Student: The target is a DUF3297 family protein from Erythrobacter sp.: MSEETNPATNSGDVPPDHLSVNPRNSAFDAEVLGRGVGIKFKGRVRTDIEEYSISEGWVRVQAGKTTDRKGQPLTIKLNGPVEAWFEDLGENPPVAKKS

The starting nanobody, numbered sequentially, is: QVQLQESGGGLVQPGGSLTLSCAASGYTYRINAMGWFRQAPGKENEGVAAIIIFSGITTYADSVKGRFTISRDNAKDTVYLRMNSLKPEDTAIYYCASSSSLSRGWPGYNYWGQGTQVTVSS

Computed backbone of the complex, before any changes:
Amino acid sequence: MSEETNPATNSGDVPPDHLSVNPRNSAFDAEVLGRGVGIKFKGRVRTDIEEYSISEGWVRVQAGKTTDRKGQPLTIKLNGPVEAWFEDLGENPPVAKKS
Amino acid sequence: QVQLQESGGGLVQPGGSLTLSCAASGYTYRINAMGWFRQAPGKENEGVAAIIIFSGITTYADSVKGRFTISRDNAKDTVYLRMNSLKPEDTAIYYCASSSSLSRGWPGYNYWGQGTQVTVSS
Repeated sequence: MSEETNPATNSGDVPPDHLSVNPRNSAFDAEVLGRGVGIKFKGRVRTDIEEYSISEGWVRVQAGKTTDRKGQPLTIKLNGPVEAWFEDLGENPPVAKKS
Repeated sequence: QVQLQESGGGLVQPGGSLTLSCAASGYTYRINAMGWFRQAPGKENEGVAAIIIFSGITTYADSVKGRFTISRDNAKDTVYLRMNSLKPEDTAIYYCASSSSLSRGWPGYNYWGQGTQVTVSS
């Protein structure tokens, strides 16, 4: 094996630092969403994440069926370590995480 | 918030065709994917076909590849499942579902319709 495998050098094939499913959010990216993004939050793989920030260490999930005044589903922010990878890369994809 | 209404189910003979429709309403701009699931009596719910809304990328269960086609009307929040070469094994309640998840997998589907019965019998 070479002397190191460096996740920080996984040259453009990791998901972005911030991503949202909401097209009205500045972190929306249709090409990224089309590849699918796997997410581990606080050590557990999650399938209910609608937005994340790796550098800030949070995810957003729906707060049940609760809505705001405009009838939009409420989301809650959960703080913790976030790791993300593209789902179209097969086994052992490069993982984006806070070092 | 998101509401899904299926239509188009019914009784059809083996080898026949049906097209199912699913209209989404409410907070549809947060939908990342829509898809179809089915559950036959005594069997587990299974994913059948899905489409990623913004890319158009589709996924199919192996059991329906080449026979079923999922498509979307870009001007409407509606997806279709065209089912050809139907077999008795396709008999099930078909559910439309949508996902607001960043992941593409079947577990991420969190909004569900009421279901429409498809029966394939001679």

Tutor: All structures and outcomes here are computed predictions, plausible but unverified by measurement.

Student: Do N to P at position 32, F to L at 54 and I to K at 57 improve binding?

Tutor: No, a large regression is predicted. Originally, CDR1's N32 meets target V21, while CDR2's F54 rests on target P23 and F28, and I57 on G34. The candidate has no reliable pose, so the cause is unclear.

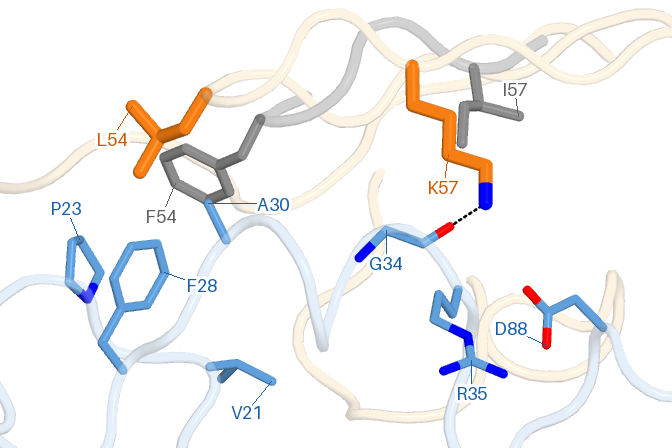
F to L at 54 and I to K at 57 near target P23, F28 and G34, with old side chains gray, new ones orange and target residues blue. Dashes in these pictures mark polar contacts in a single prediction; the discussion ignores those that don't recur across predictions.

Student: Should I prioritize R to G at position 30, F to W at 54 and L to I at 102?

Tutor: Yes, predicted binding rises, making this the parent. In CDR3, I102 keeps leucine's backbone hydrogen bonds to target V37 and I49 and adds side-chain contact with L33 and V37, in a largely hydrophobic pocket. W54 still covers target P23 and F28. These may outweigh CDR1 losing R30's salt bridge to target E50, though no replacement is isolated.

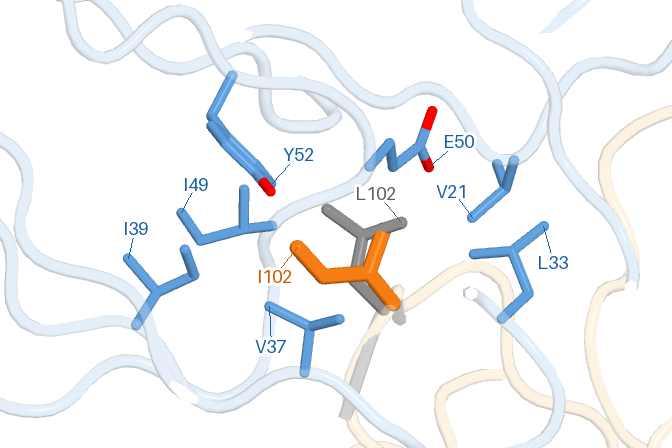
L to I at 102 among target L33, V37, I39 and I49.

Student: Do W to Q at position 54, S to H at 100 and G to K at 105 weaken or strengthen the grip?

Tutor: They greatly weaken the predicted grip. Q54 loses target P23, and in CDR3, H100 lacks serine's hydrogen bonds to target E50 and Q62. K105's closer contact with target E87 apparently cannot compensate.

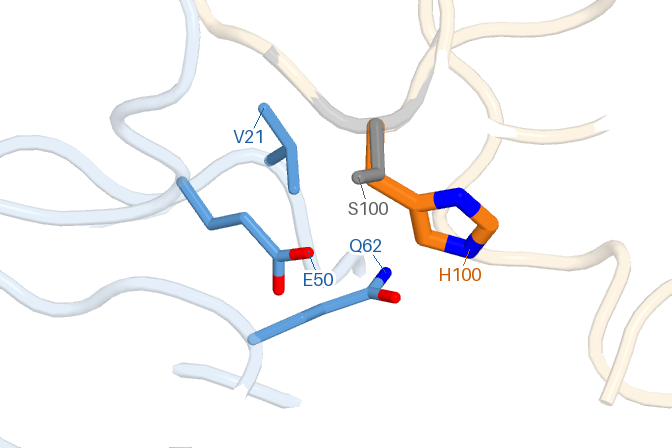
S to H at 100 beside target E50 and Q62.

Student: Are I to E at position 102, S to N at 103 and Y to F at 111 an improvement?

Tutor: No, a large predicted regression, with no dependable pose. Burying a charge at 102 is probably costly. These CDR3 replacements also remove the hydroxyls through which S103 and Y111 bond to target E87 and Q62.

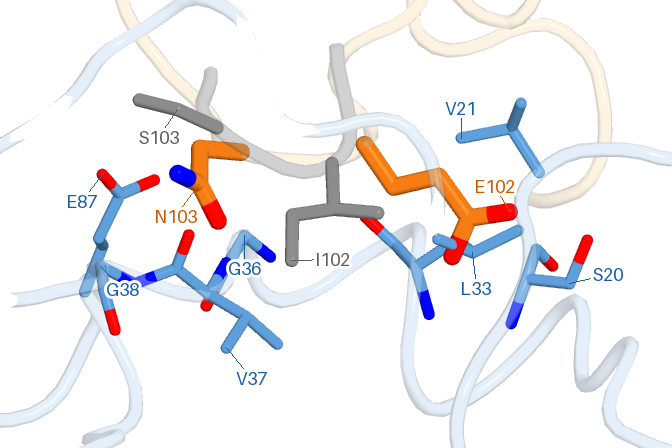
I to E at 102 and S to N at 103, laid onto the parent's pose near target V37 and E87.

Student: Should I make Y to E at position 29, S to N at 100 and G to A at 108 a priority?

Tutor: No, predicted binding falls. CDR1's E29 turns contact with target R24 into a salt bridge, and CDR3's A108 gains backbone bonding to target T47. However, N100 lacks serine's hydrogen bonds, and binder S103 and R104 lose theirs to target E87 and G34, which may cost more.

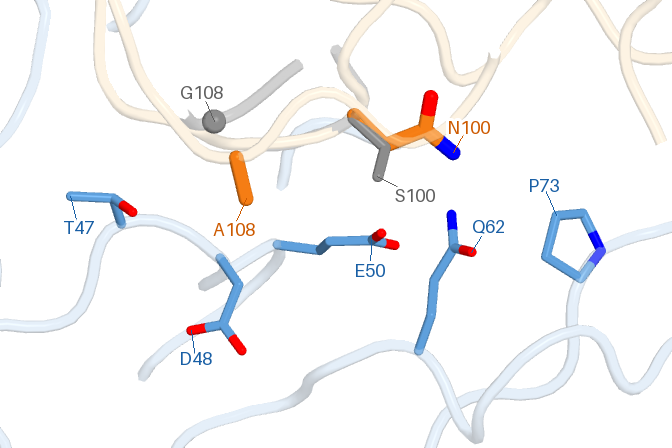
S to N at 100 and G to A at 108 near target T47, D48 and E50.

Student: How do N to F at position 32, S to R at 101 and I to D at 102 affect the grip?

Tutor: The modelled grip is far weaker, and the pose is uncertain. Aspartate again brings charge to the hydrophobic pocket. Bulkier residues might also crowd the spots where N32 meets target V21 and L33, and CDR3's S101 bonds to target T47's backbone.

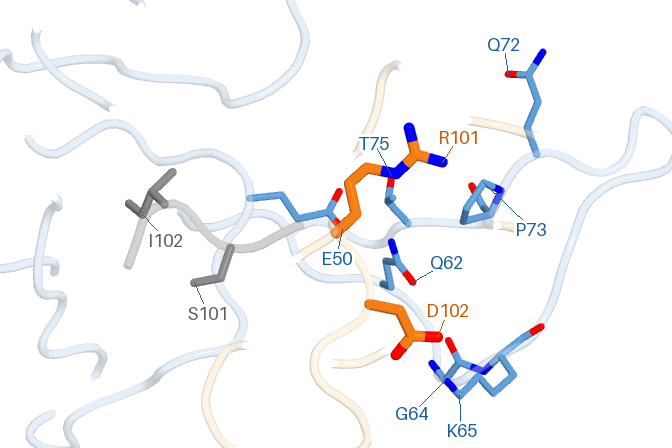
I to D at 102 and S to R at 101, laid onto the parent's pose, with target E50, Q62 and P73.

Student: Does binding improve with N to R at position 32, S to L at 55, R to K at 104 and Y to N at 111?

Tutor: No, it is predicted to regress sharply, without a trustworthy pose. CDR2's S55 only grazes the target, but CDR3's R104 lies along target R35 and G36 and bonds to G34's backbone. Lysine may not reproduce that, though any of these replacements could be responsible.

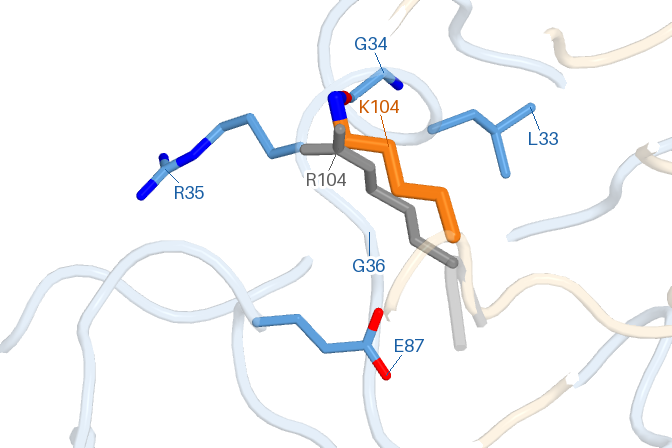
R to K at 104 beside target G34, R35 and G36.

Student: Should I prioritize Y to F at position 29, W to H at 54 and G to A at 108?

Tutor: No, expected binding falls. F29 preserves tyrosine's contacts, but the smaller H54 loses target P23. A108 again bonds to target T47 while binder S103 loses its bond to E87, suggesting a trade-off within the loop.

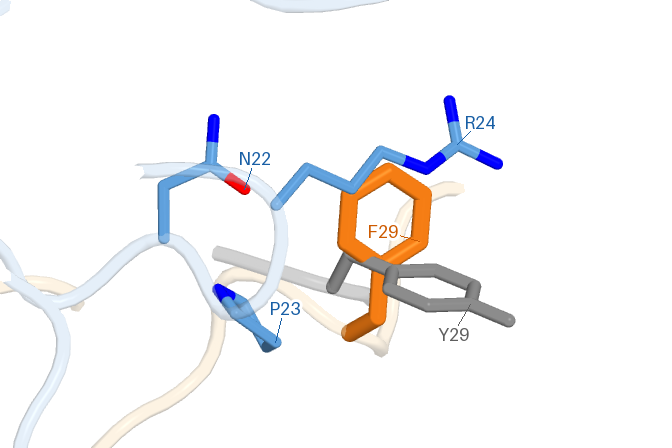
Y to F at 29 beside target P23 and R24.

Student: Do G to S at position 30, S to T at 100 and I to L at 102 loosen or tighten the grip?

Tutor: Neither, the predicted grip is essentially unchanged, so the parent stays. S30 only brushes the target, T100 retains the hydrogen bonds to target E50 and Q62, and leucine seems to fill the pocket comparably to isoleucine.

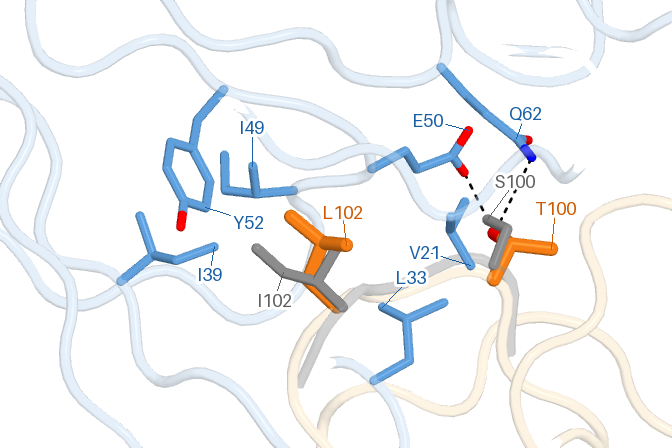
I to L at 102 and S to T at 100 near target I49, E50 and Q62.

Student: Are I to V at position 52, S to P at 55 and I to V at 102 an improvement?

Tutor: No, a large regression is predicted. In CDR2, V52 recedes from target G34, P55 makes no lasting contact, and W54 loses target P23. V102 no longer reaches the side chains of target V21, I49 or E50, so it probably underfills the pocket.

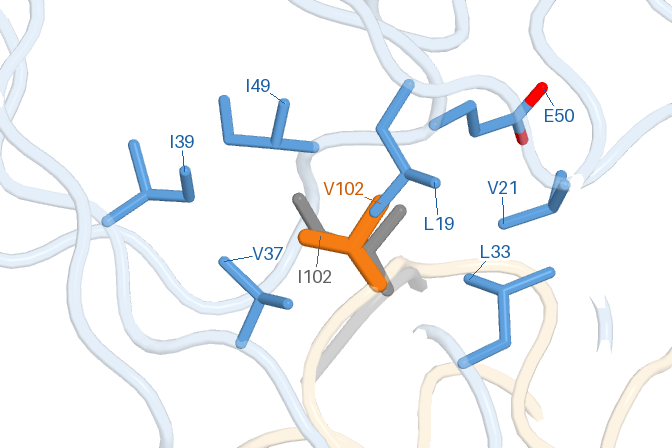
I to V at 102 among target V21, I49 and E50.

Student: Should I favor Y to K at position 27, I to Y at 102, S to E at 103 and R to Y at 104?

Tutor: No, predicted binding plummets, and no pose is convincing. CDR1 gives up the ring resting on target Q72 and P73. Tyrosine may be too large at 102, and E103 could repel target E87.

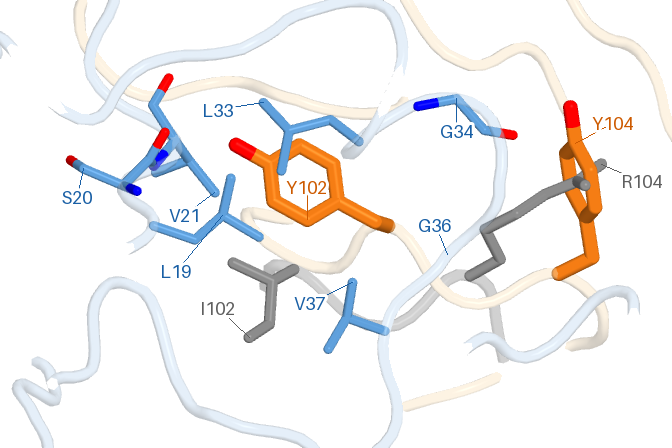
I to Y at 102 and R to Y at 104, laid onto the parent's pose near target L33, G34 and V37.

Student: Do S to N at position 100, G to K at 105 and P to S at 107 weaken or strengthen the grip?

Tutor: They strengthen the predicted grip, giving a new parent. K105 lies against target T47 and the oppositely charged E87, while CDR3's S107 replaces proline's contact with T47 by a hydrogen bond. Binder S101 gains a bond to target I49's backbone, although N100 lacks serine's bonds. N100 and K105 each appear in earlier, weaker candidates, so their value may depend on context.

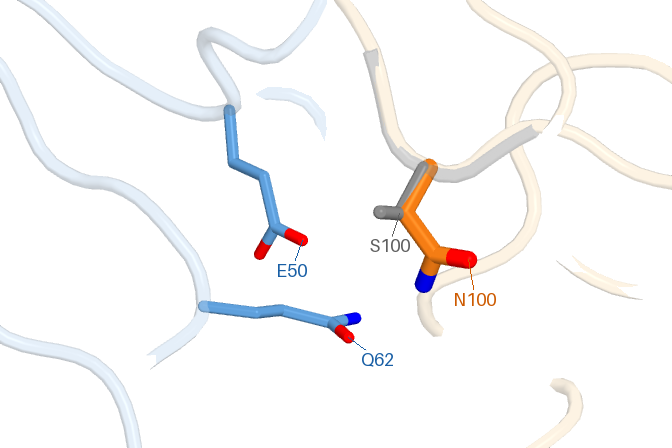
S to N at 100 beside target E50 and Q62.

Student: Do Y to L at position 29, G to N at 30, I to V at 52 and I to R at 57 improve binding?

Tutor: Yes, an improvement is predicted, and this becomes the parent. L29 gives up a hydrogen bond to target Q72 but covers P23 and R24, and N30 settles against target V21 and N22. V52 and R57 keep contact with target G34. A snugger CDR1 may explain the gain.

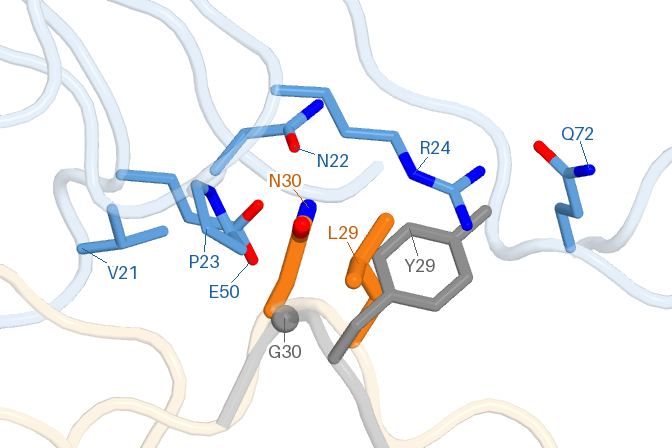
Y to L at 29 and G to N at 30 along target V21, N22, P23 and R24.

Student: Should I prioritize V to I at position 52, S to L at 55, I to Q at 102 and K to R at 105?

Tutor: No, predicted binding falls. I52 still meets target G34, and L55 reaches A30 and E31, but R105 loses T47. Q102 adds hydrogen bonds to the target backbone while abandoning L19, V21, L33 and Y52. Polar bonds seem a poor substitute for hydrophobic filling here.

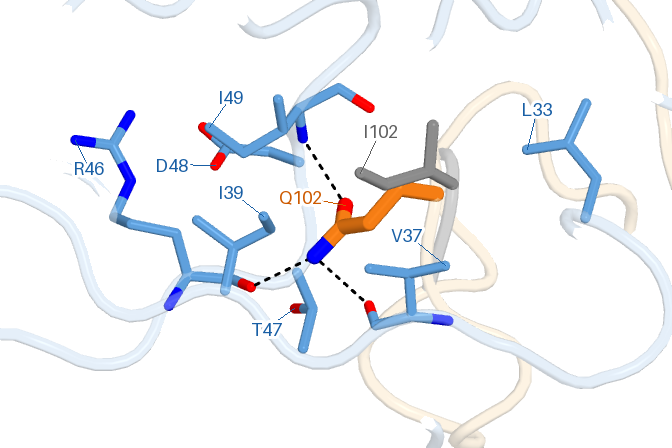
I to Q at 102 near target V37, R46 and I49.

Student: What happens to the grip with S to F at position 55, S to Y at 103, N to S at 110 and Y to T at 111?

Tutor: It is predicted to weaken greatly. F55 gains contact with target A30, E31 and G34, but Y103 trades the bond to target E87 for backbone bonding with V37. CDR3 positions 110 and 111 lose their bonds to target K65 and Q62, probably loosening that edge.

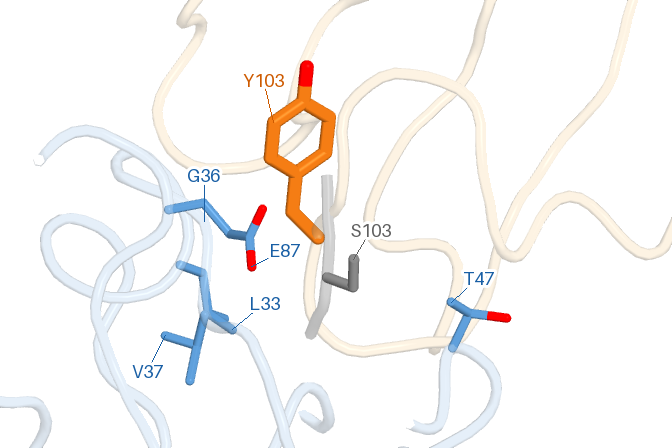
S to Y at 103 near target G36, V37 and E87.

Student: Are I to L at position 102, S to L at 103 and G to P at 108 an improvement?

Tutor: No, a large predicted regression. Leucine at 102 is tolerated earlier, so suspicion falls on L103, whose side chain cannot hydrogen-bond to target E87, and P108, which touches target T47 but may constrain the loop.

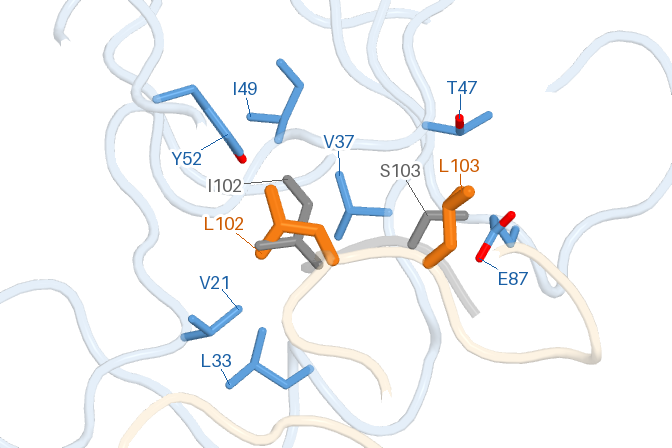
I to L at 102 and S to L at 103 near target V37, T47 and E87.

Student: Should I prioritize S to V at position 101, I to L at 102 and G to N at 108?

Tutor: No, expected binding falls. V101 touches target D48 and I49 but loses serine's bond to T47's backbone, a plausible cost. L102 loses side-chain contact with target L33 and V37, and N108 hardly engages.

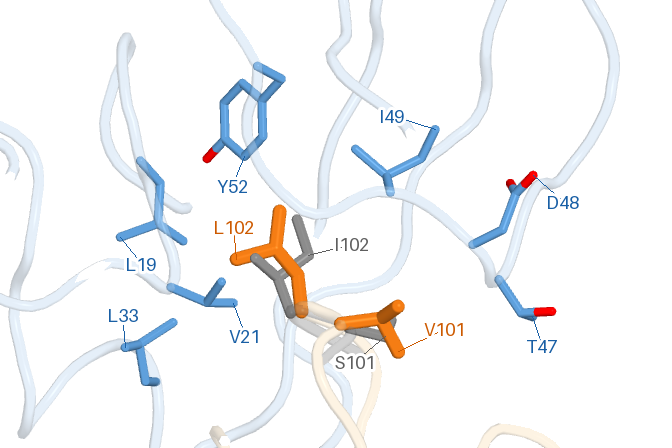
I to L at 102 and S to V at 101 near target L33, T47 and I49.

Student: Which design is best overall?

Tutor: The current parent, predicted to bind far better than the start, with a confidently modelled interface: QVQLQESGGGLVQPGGSLTLSCAASGYTLNINAMGWFRQAPGKENEGVAAIVIWSGRTTYADSVKGRFTISRDNAKDTVYLRMNSLKPEDTAIYYCASSNSISRKWSGYNYWGQGTQVTVSS

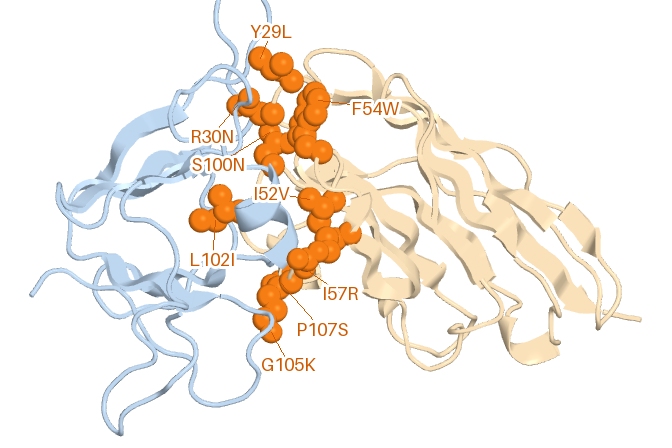
The final complex, with the target pale blue, the binder pale orange and side chains that differ from the start as orange spheres.

Student: What does this target want from a binder?

Tutor: The predictions favor isoleucine or leucine at binder position 102, filling the hydrophobic pocket while its backbone pairs with target V37 and I49. Around it, they favor serines at 101, 103 and 107 bonding to target T47 and E87, R104 along target G34 to G36, and K105 beside E87. N100, N110 and Y111 supply bonds to target E50, K65 and Q62. Elsewhere, they favor a large aromatic at 54 over target P23 and F28, Y27 against P73, and L29, N30 and N32 around V21 to R24.

They disfavor charged, polar, smaller or aromatic residues at 102, losing the hydroxyls at 101, 103 or 111, and replacing G108. Because replacements come in groups, each preference remains an inference.